# Substitutions in a minibinder against a Flavobacteriales aldolase

The starting design is a 74-residue minibinder that lays one of its strands alongside a strand of its target, the bifunctional 4-hydroxy-2-oxoglutarate aldolase/2-dehydro-3-deoxy-phosphogluconate aldolase from Flavobacteriales. All structures here are computed, and the outcomes are calculated from their interfaces rather than measured.

Target sequence: MSRKLIKHSIKKNVLLIPGCFTPSDVNLAFQSGLNLVKIFPADALGKNYIKSIQPVFPGMDFMPTGGVNADVEDINEWFKGGAIAVGLGSSLVKSGITEKELTEKVENLLQQLNQN

Starting binder: MYDVPGFTKPGKIRVELDHDPDEGYVVEVYDEDGNLLEVFYADTLKEAIRVYMRKLEEYGIDPSDVEWVIVRED

The two are predicted to dock like this:
């Protein structure tokens, strides 16, 4: 799935549904015809979750959310584990963040990601 | 190249920040039916985030409620 198609899918579908935690959650999404689901909270599920569950749901892709750190090593470990996207929350943005703080965090993260 | 798009969760107003290699940064505002209400272009991430944060504030959306996403590189 291309980056543009993945972004479109996230925009239209993944943000509208609750995150999956159990195989039963993923099965409901799979039987509903979804091809991409959010898993939440990702840090509780662990980086091996996708590899373990993906063979049971052919064609399903996963976006871990919840406890994904805003650092290149953690993000790349999730990709290595089979994720096609990651969602970042409080590790990137806290309530009360200023425009300047957000700009600096995103620029730093992008600089590190784009060095690979 | 990676970018870090932002998507507000579902509600009456959605505000999205994305980057396109040909168009630069774009901030879009949608109503709950998916109609595009506003679009802004910016050449820099700094200006894009400025616009994005102003729109979040305008619509009472906390920046911590935004889903920031990184998509796997092809």

In binder strand 5, W68, I70 and R72 form backbone hydrogen bonds with target L88, V86 and I84, while the side chains of W68, V69 and I70 settle among hydrophobic residues. The binder's helix rests L45, I49 and M53 against the target helix carrying L102 and V106. Strand 1 adds nonpolar contacts, and binder D3, E16, D18 and D20 form salt bridges with a basic stretch made of target R3, K4, K7 and K11.

Below, target residues are always marked as such; all others belong to the binder.

## Trial 1: Y2S, P10R, R72I

Predicted binding is reduced, so the starting design stays. Y2 in strand 1 lies against target F79, L113 and N114, and the small serine holds none of them. R10 gives up the proline's contacts with target L15 and L16, while I72 preserves those of the arginine. Lost strand 1 packing is a plausible cause, though no substitution is tested alone.

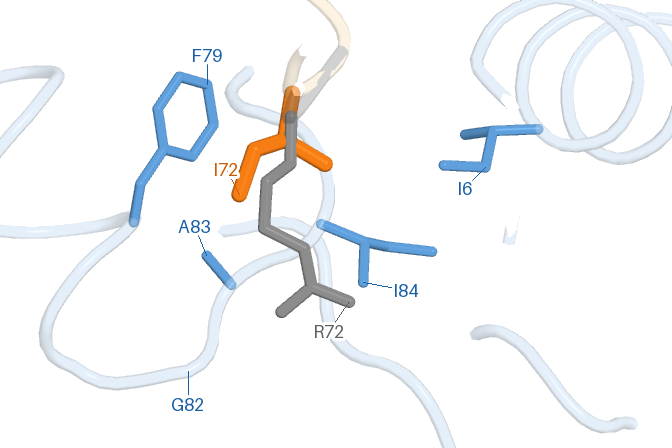
R72I near target F79, A83 and I84, with the old side chain in gray, the new one in orange and target residues in blue. Here and below, any dashes link polar atoms that lie close in one sampled model; a bond that most other predictions lack is treated as absent in the text.

## Trial 2: P10T, D18G

This pair sharply reduces predicted binding and is dropped. T10 loses target L15 and L16, and G18 removes a salt bridge from strand 2 to target K7. Trial 1 loses the same proline contacts with a smaller penalty, which casts suspicion on the glycine, a residue that also tends to loosen strands.

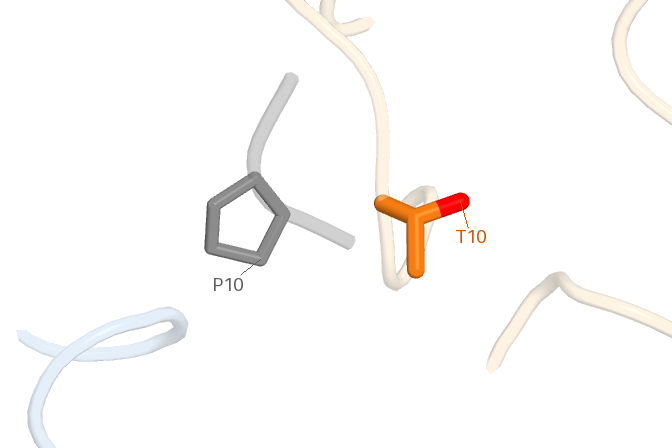
P10T, with the old binder laid onto the new pose and no target residue near enough to draw.

## Trial 3: Y2L, E16Q, V71T

These substitutions reduce predicted binding, and none is kept. L2 only grazes target L110 in place of the tyrosine's broad contact. Q16 still meets target K11 but has no charge for the salt bridge, and T71 trades target R3 and I6 for target A85. The unchanged V4 also leaves target V106 and L110, so several losses may add up.

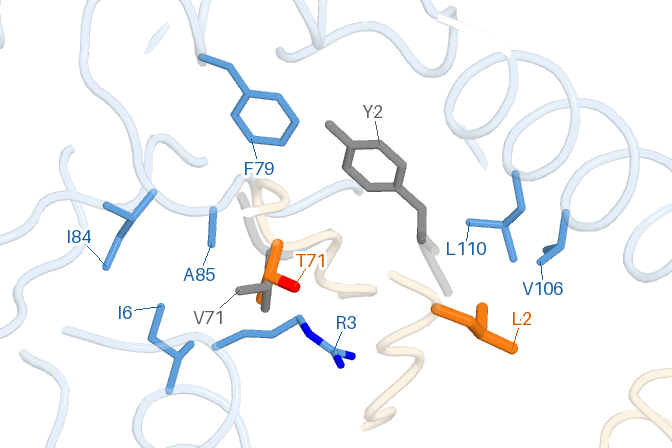
V71T and Y2L with target R3, I6, F79, A85 and L110.

## Trial 4: E28N, V69I, R72P

Predicted binding is improved, making this the best design so far. I69 meets target I10 and M63 as valine does, and its extra carbon may fill the space better. P72 stays against target F79 but, lacking a backbone NH, loses the pairing with target I84. N28 gives up only a faint contact with target K11. D74 at the tail now reaches target S2 and R3, another possible source of the gain.

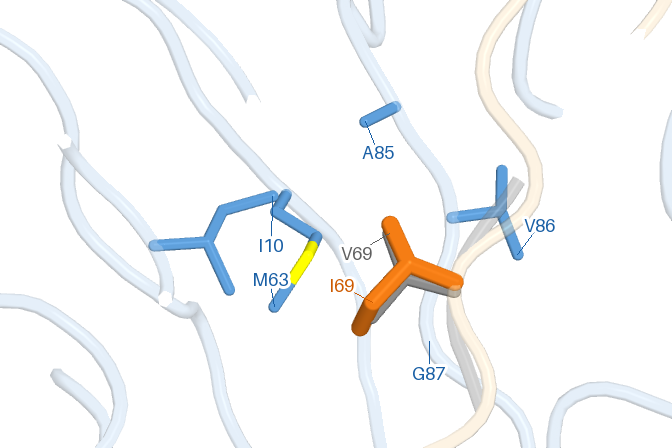
V69I among target I10, M63, A85, V86 and G87.

## Trial 5: Y2V, M53R, I69F

The result is a large reduction in predicted binding, and the trial 4 design stands. V2 exchanges target F79, L113 and N114 for target L110. In the helix, R53 hydrogen bonds to the backbone of target I97 but loses methionine's packing against target I97, E99 and L102. F69 additionally reaches target V14 and G87, though a rigid ring could crowd the paired strands.

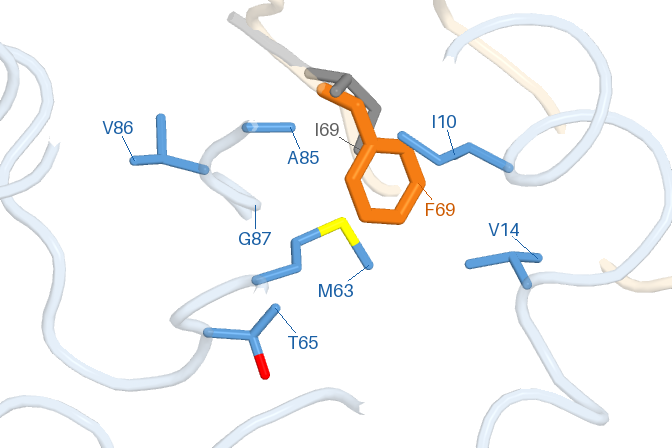
I69F surrounded by target I10, V14, M63 and G87.

## Trial 6: D3W, P63K

Predicted binding is greatly reduced, and both substitutions are discarded. W3 abandons the aspartate's contacts with target R3 and K7 for target L110, and neighboring M1 and Y2 lose backbone hydrogen bonds to the target. K63 still touches target I97. The bulky indole may displace the start of strand 1, or the loop may miss proline's stiffness.

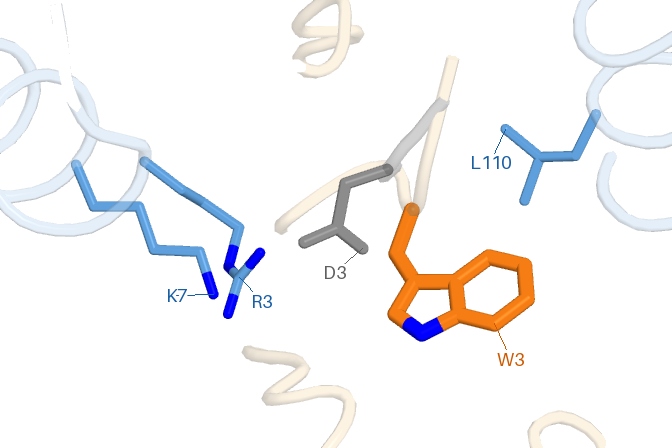
D3W with target R3, K7 and L110.

## Trial 7: E16Y, D18Q, I70Y

Together these strongly reduce predicted binding, so none carries forward. Y16 and Q18 cannot make the acids' salt bridges to target K11 and K7. Y70 keeps its backbone pairing with target V86 but loses target I75 and L88, and the whole binder shifts. The tyrosine may be too large for this hydrophobic site, though its effect cannot be separated from the lost charges.

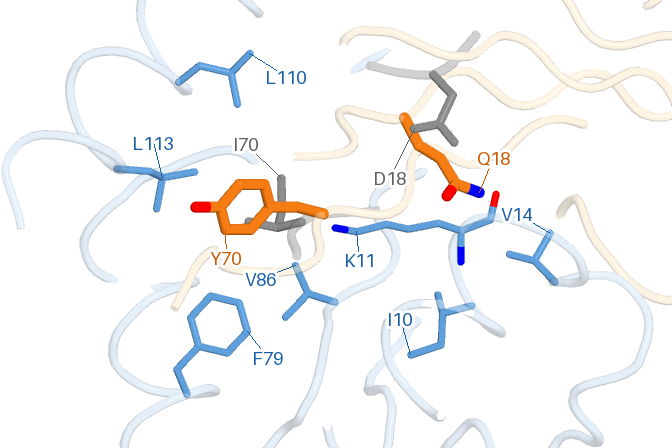
I70Y and D18Q with target K11, F79, V86, L110 and L113.

## Trial 8: D3V, P5R

This pair improves predicted binding and joins the best design so far. The local contacts do not explain why: V3 surrenders a salt bridge to target K7 and only brushes target L110, while R5 puts a positive charge near that same lysine. The benefit may be indirect, since F7 gains target V14, I70 gains target L110, and R54 forms a salt bridge with target E99.

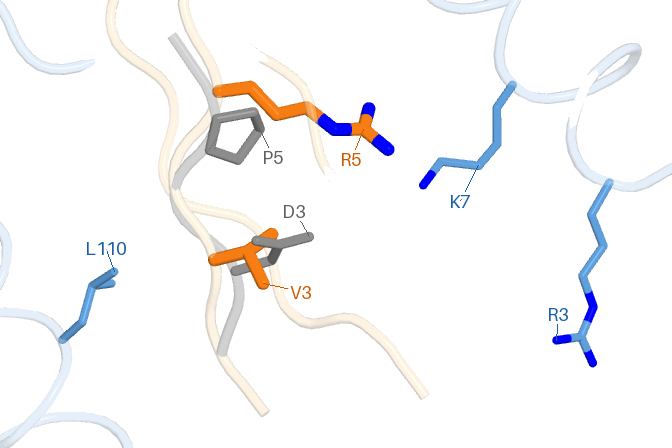
D3V and P5R near target R3, K7 and L110.

## Trial 9: Y25R, L45A

Predicted binding is reduced relative to the trial 8 design, which is retained. L45 in the helix covers target V106 and E107, whereas alanine just skims target L110. Y25 in strand 3 has little target contact to lose. V4 and I70 also come away from target L110, suggesting that the leucine helps hold a larger nonpolar cluster together.

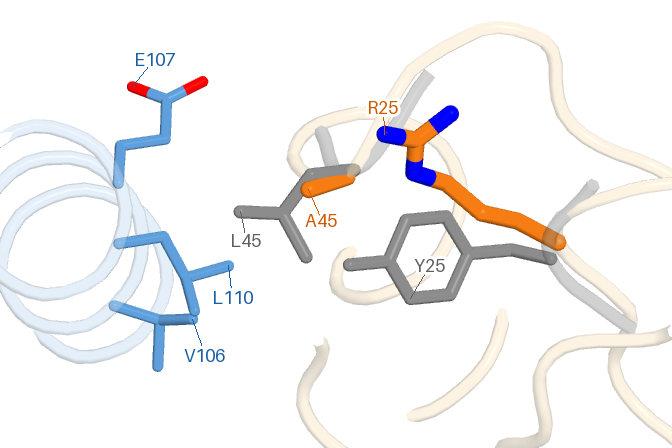
L45A and Y25R opposite target V106, E107 and L110.

## Trial 10: V4I, T8V, P10R

Here predicted binding is improved, and all three substitutions are carried forward. I4 offers target V106 and L110 a larger nonpolar side chain than valine does. V8 remains marginal, and R10 lets go of target L15, which R14 picks up. I70 gains target L109 and L113 while losing side-chain contact with target V86. Better filling against the target helix is a reasonable reading, although V4I is not isolated.

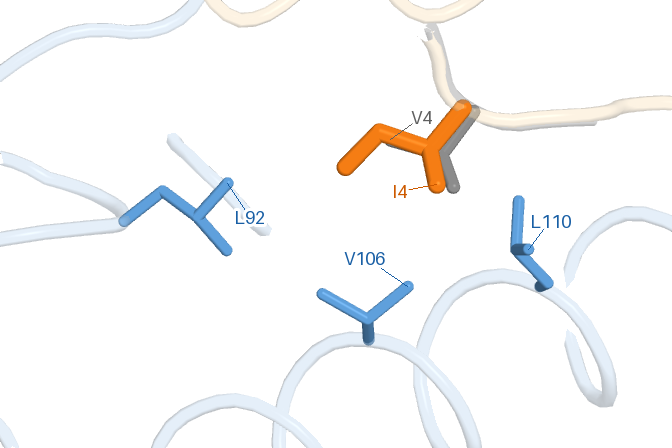
V4I beside target L92, V106 and L110.

## Trial 11: R5M, G6A

Predicted binding is essentially unchanged, so the trial 10 design remains the best so far. M5 lies along target K7 and K11 but lacks the arginine's hydrogen bond to the backbone of target K7. Position 6 has no steady contact either way. That bond seems dispensable, or is offset by new ones such as the salt bridge from D18 to target K7.

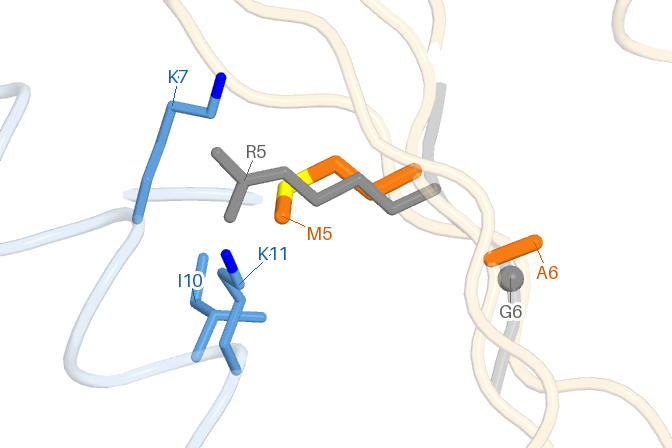
R5M and G6A with target K7, I10 and K11.

## Trial 12: M1L, R50F, I70S

A large reduction in predicted binding rules this set out. S70 retains the backbone pairing with target V86 but loses the isoleucine's contacts with target L88, L109, L110 and L113. L1 rests against target N114, and F50 meets target E99 as the arginine does. The likeliest cause is a small polar side chain leaving a hydrophobic pocket empty.

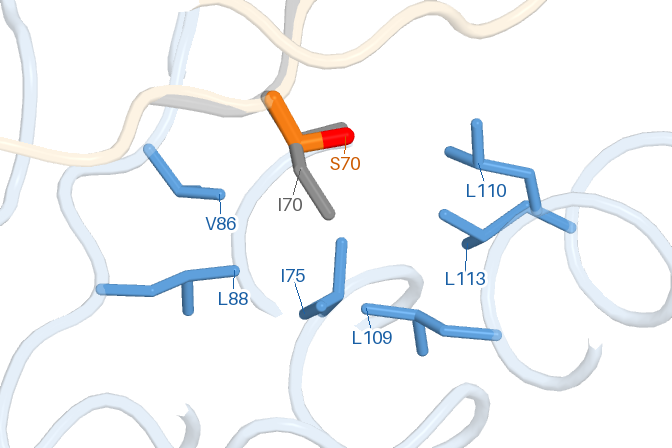
I70S among target V86, L88, L109, L110 and L113.

## Trial 13: K9L, R14W, K46E

These leave predicted binding about unchanged and are not adopted. L9, replacing a peripheral lysine, reaches target M1 and L5. W14 exchanges target L15 for target H8, S9, V14 and L16. Against that, E46 puts a negative charge near target E107, and F7 loses target K11 and L15. The gains and losses may cancel.

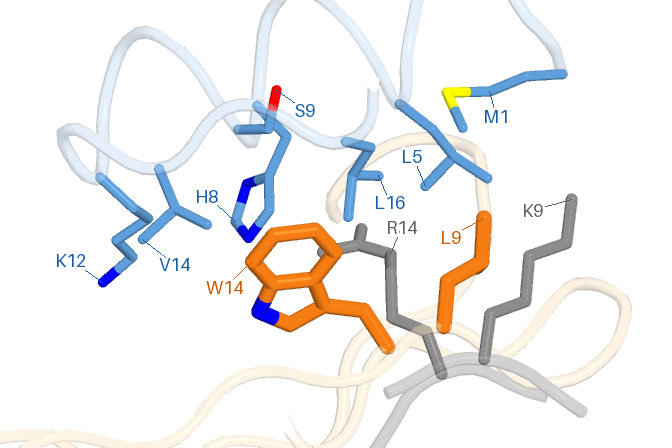
R14W and K9L with target M1, L5, H8, S9, V14 and L16.

## Trial 14: M53F, W68F

With both phenylalanines, predicted binding is reduced, and neither is kept. F68 preserves the backbone pairing with target L88 and the contacts with target L92, V93 and L102, while F53 adds target I97 and T98. Nearby, D62, S64 and E67 lose packing against target S95, K94 and L15. Perhaps the smaller ring at 68 fills its site less well, or the ring at 53 nudges the loop away.

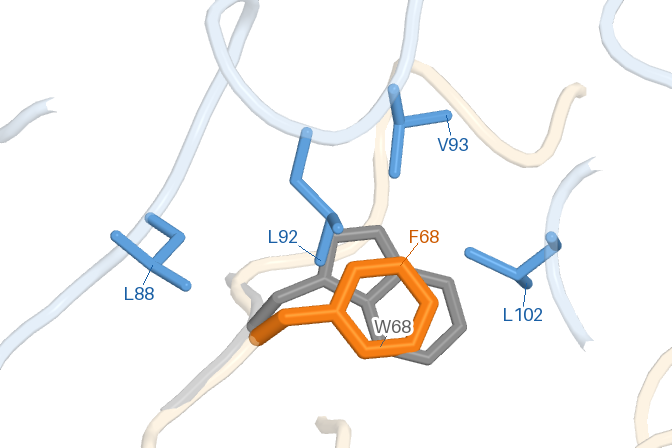
W68F against target L88, L92, V93 and L102.

## Trial 15: Y2R, I69E, E73Q

Predicted binding holds roughly level, and the trial 10 design stays. R2 keeps the tyrosine's contact with target F79 and its backbone hydrogen bond to target N114, and adds a bond to the backbone of target I84. E69 loses target V14 but still meets target M63, and Q73 gives up only a glancing contact with target K7. Long charged side chains can apparently supply some of the same packing here.

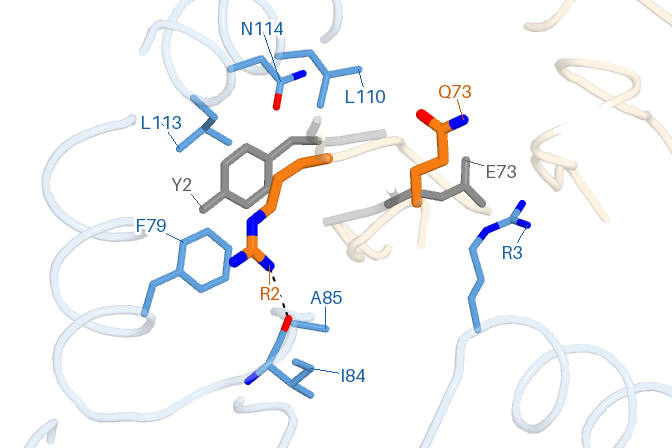
Y2R and E73Q with target R3, F79, I84, L113 and N114.

## Trial 16: R5L, V8T, D74N

There is no clear change in predicted binding, so the set is left behind. L5 loses the arginine's hydrogen bond to target K7 and its contact with target K11. Positions 8 and 74 are at the fringe before and after. E16 regains its salt bridge with target K11, which may compensate.

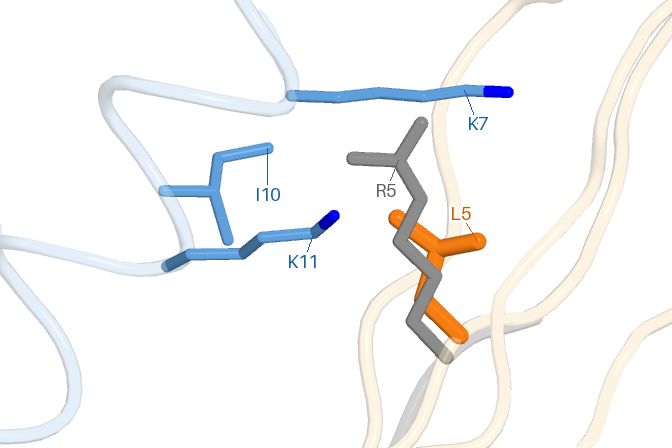
R5L next to target K7, I10 and K11.

## Trial 17: M1N, D62N

Predicted binding is much the same, and neither substitution is taken up. N1 sits more firmly against target N114 than methionine does, while N62 loses the aspartate's hydrogen bond to target S95. P63 and S64 also slip off target I97 and K94, suggesting that these loop contacts contribute little.

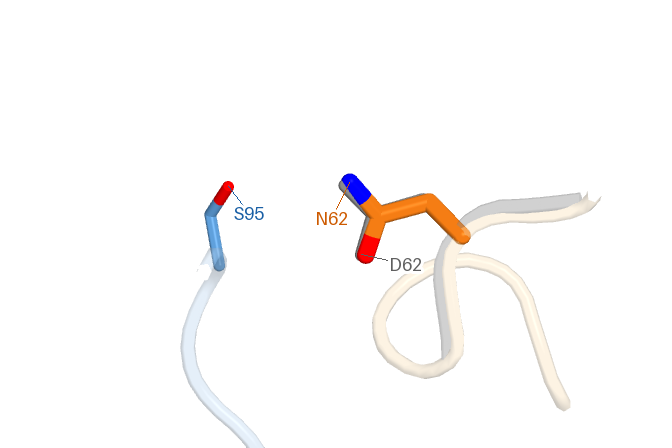
D62N beside target S95.

## Trial 18: I49Q, D62Y

This pair reduces predicted binding by a wide margin and is dropped. I49 spans target L102, T103 and V106, but glutamine keeps only the threonine. Y62 loses target S95, and the loop releases target I97 and K94. Trial 17 tolerates similar loop losses, so the polar residue at 49 is the stronger suspect, although the tyrosine's bulk could also matter.

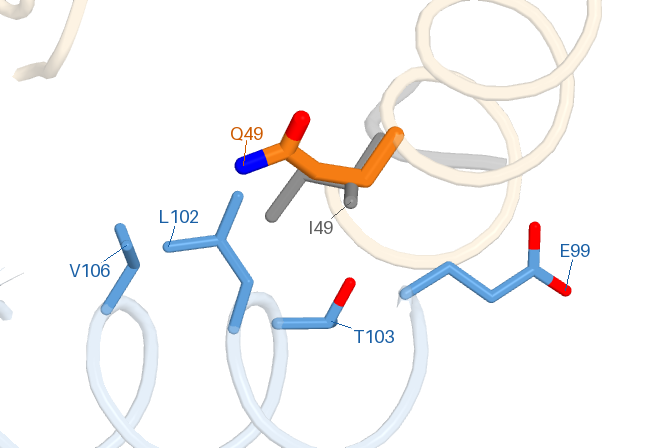
I49Q facing target E99, L102, T103 and V106.

## The resulting design

The best design overall comes from trial 10. It carries D3V, V4I, P5R, T8V, P10R, E28N, V69I and R72P, and its predicted binding is greatly improved over the start, with a confidently modelled interface.

Final binder: MYVIRGFVKRGKIRVELDHDPDEGYVVNVYDEDGNLLEVFYADTLKEAIRVYMRKLEEYGIDPSDVEWIIVPED

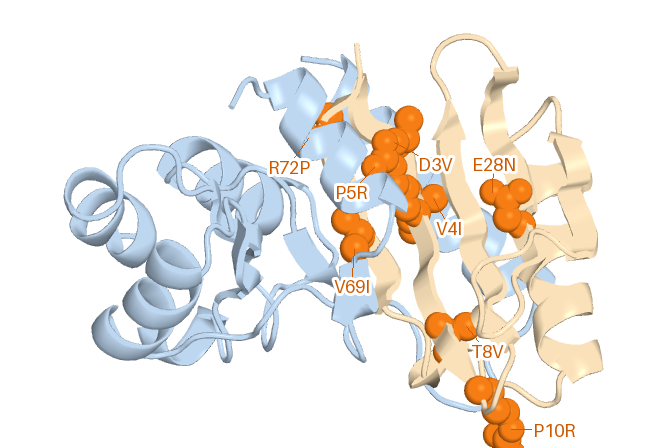
The whole final complex, with the target in pale blue, the binder in pale orange and side chains that differ from the start as orange spheres.

## What this target wants from a binder

Every trial combines substitutions, so preferences at single positions are inferences. The predictions favor a binder strand paired with target V86 and L88 and backed by well-fitted hydrophobic side chains: isoleucine at 70 and tryptophan at 68. Backbone pairing survives in the poorer designs with S70, Y70 or F68, so it appears insufficient by itself. Position 69 suits isoleucine and tolerates glutamate in one combination.

Against the target helix, the predictions favor aliphatic or flexible nonpolar residues, namely I4, L45, I49 and M53. Position 2 does best with a side chain long enough to reach target F79, such as tyrosine or arginine. Positions 1, 5 and 8 look more forgiving.

The substitutions to avoid are those that shrink the central hydrophobic residues or make them polar, as in L45A, I49Q and I70S, and those that put large rings at 3, 53, 69 or 70. Keeping E16 and D18 near the target's lysines is prudent, since every trial replacing either reduces predicted binding. Individual salt bridges can still be traded away, as that of D3 is, and the predictions respond more consistently to a well-filled hydrophobic core than to added contacts at the rim.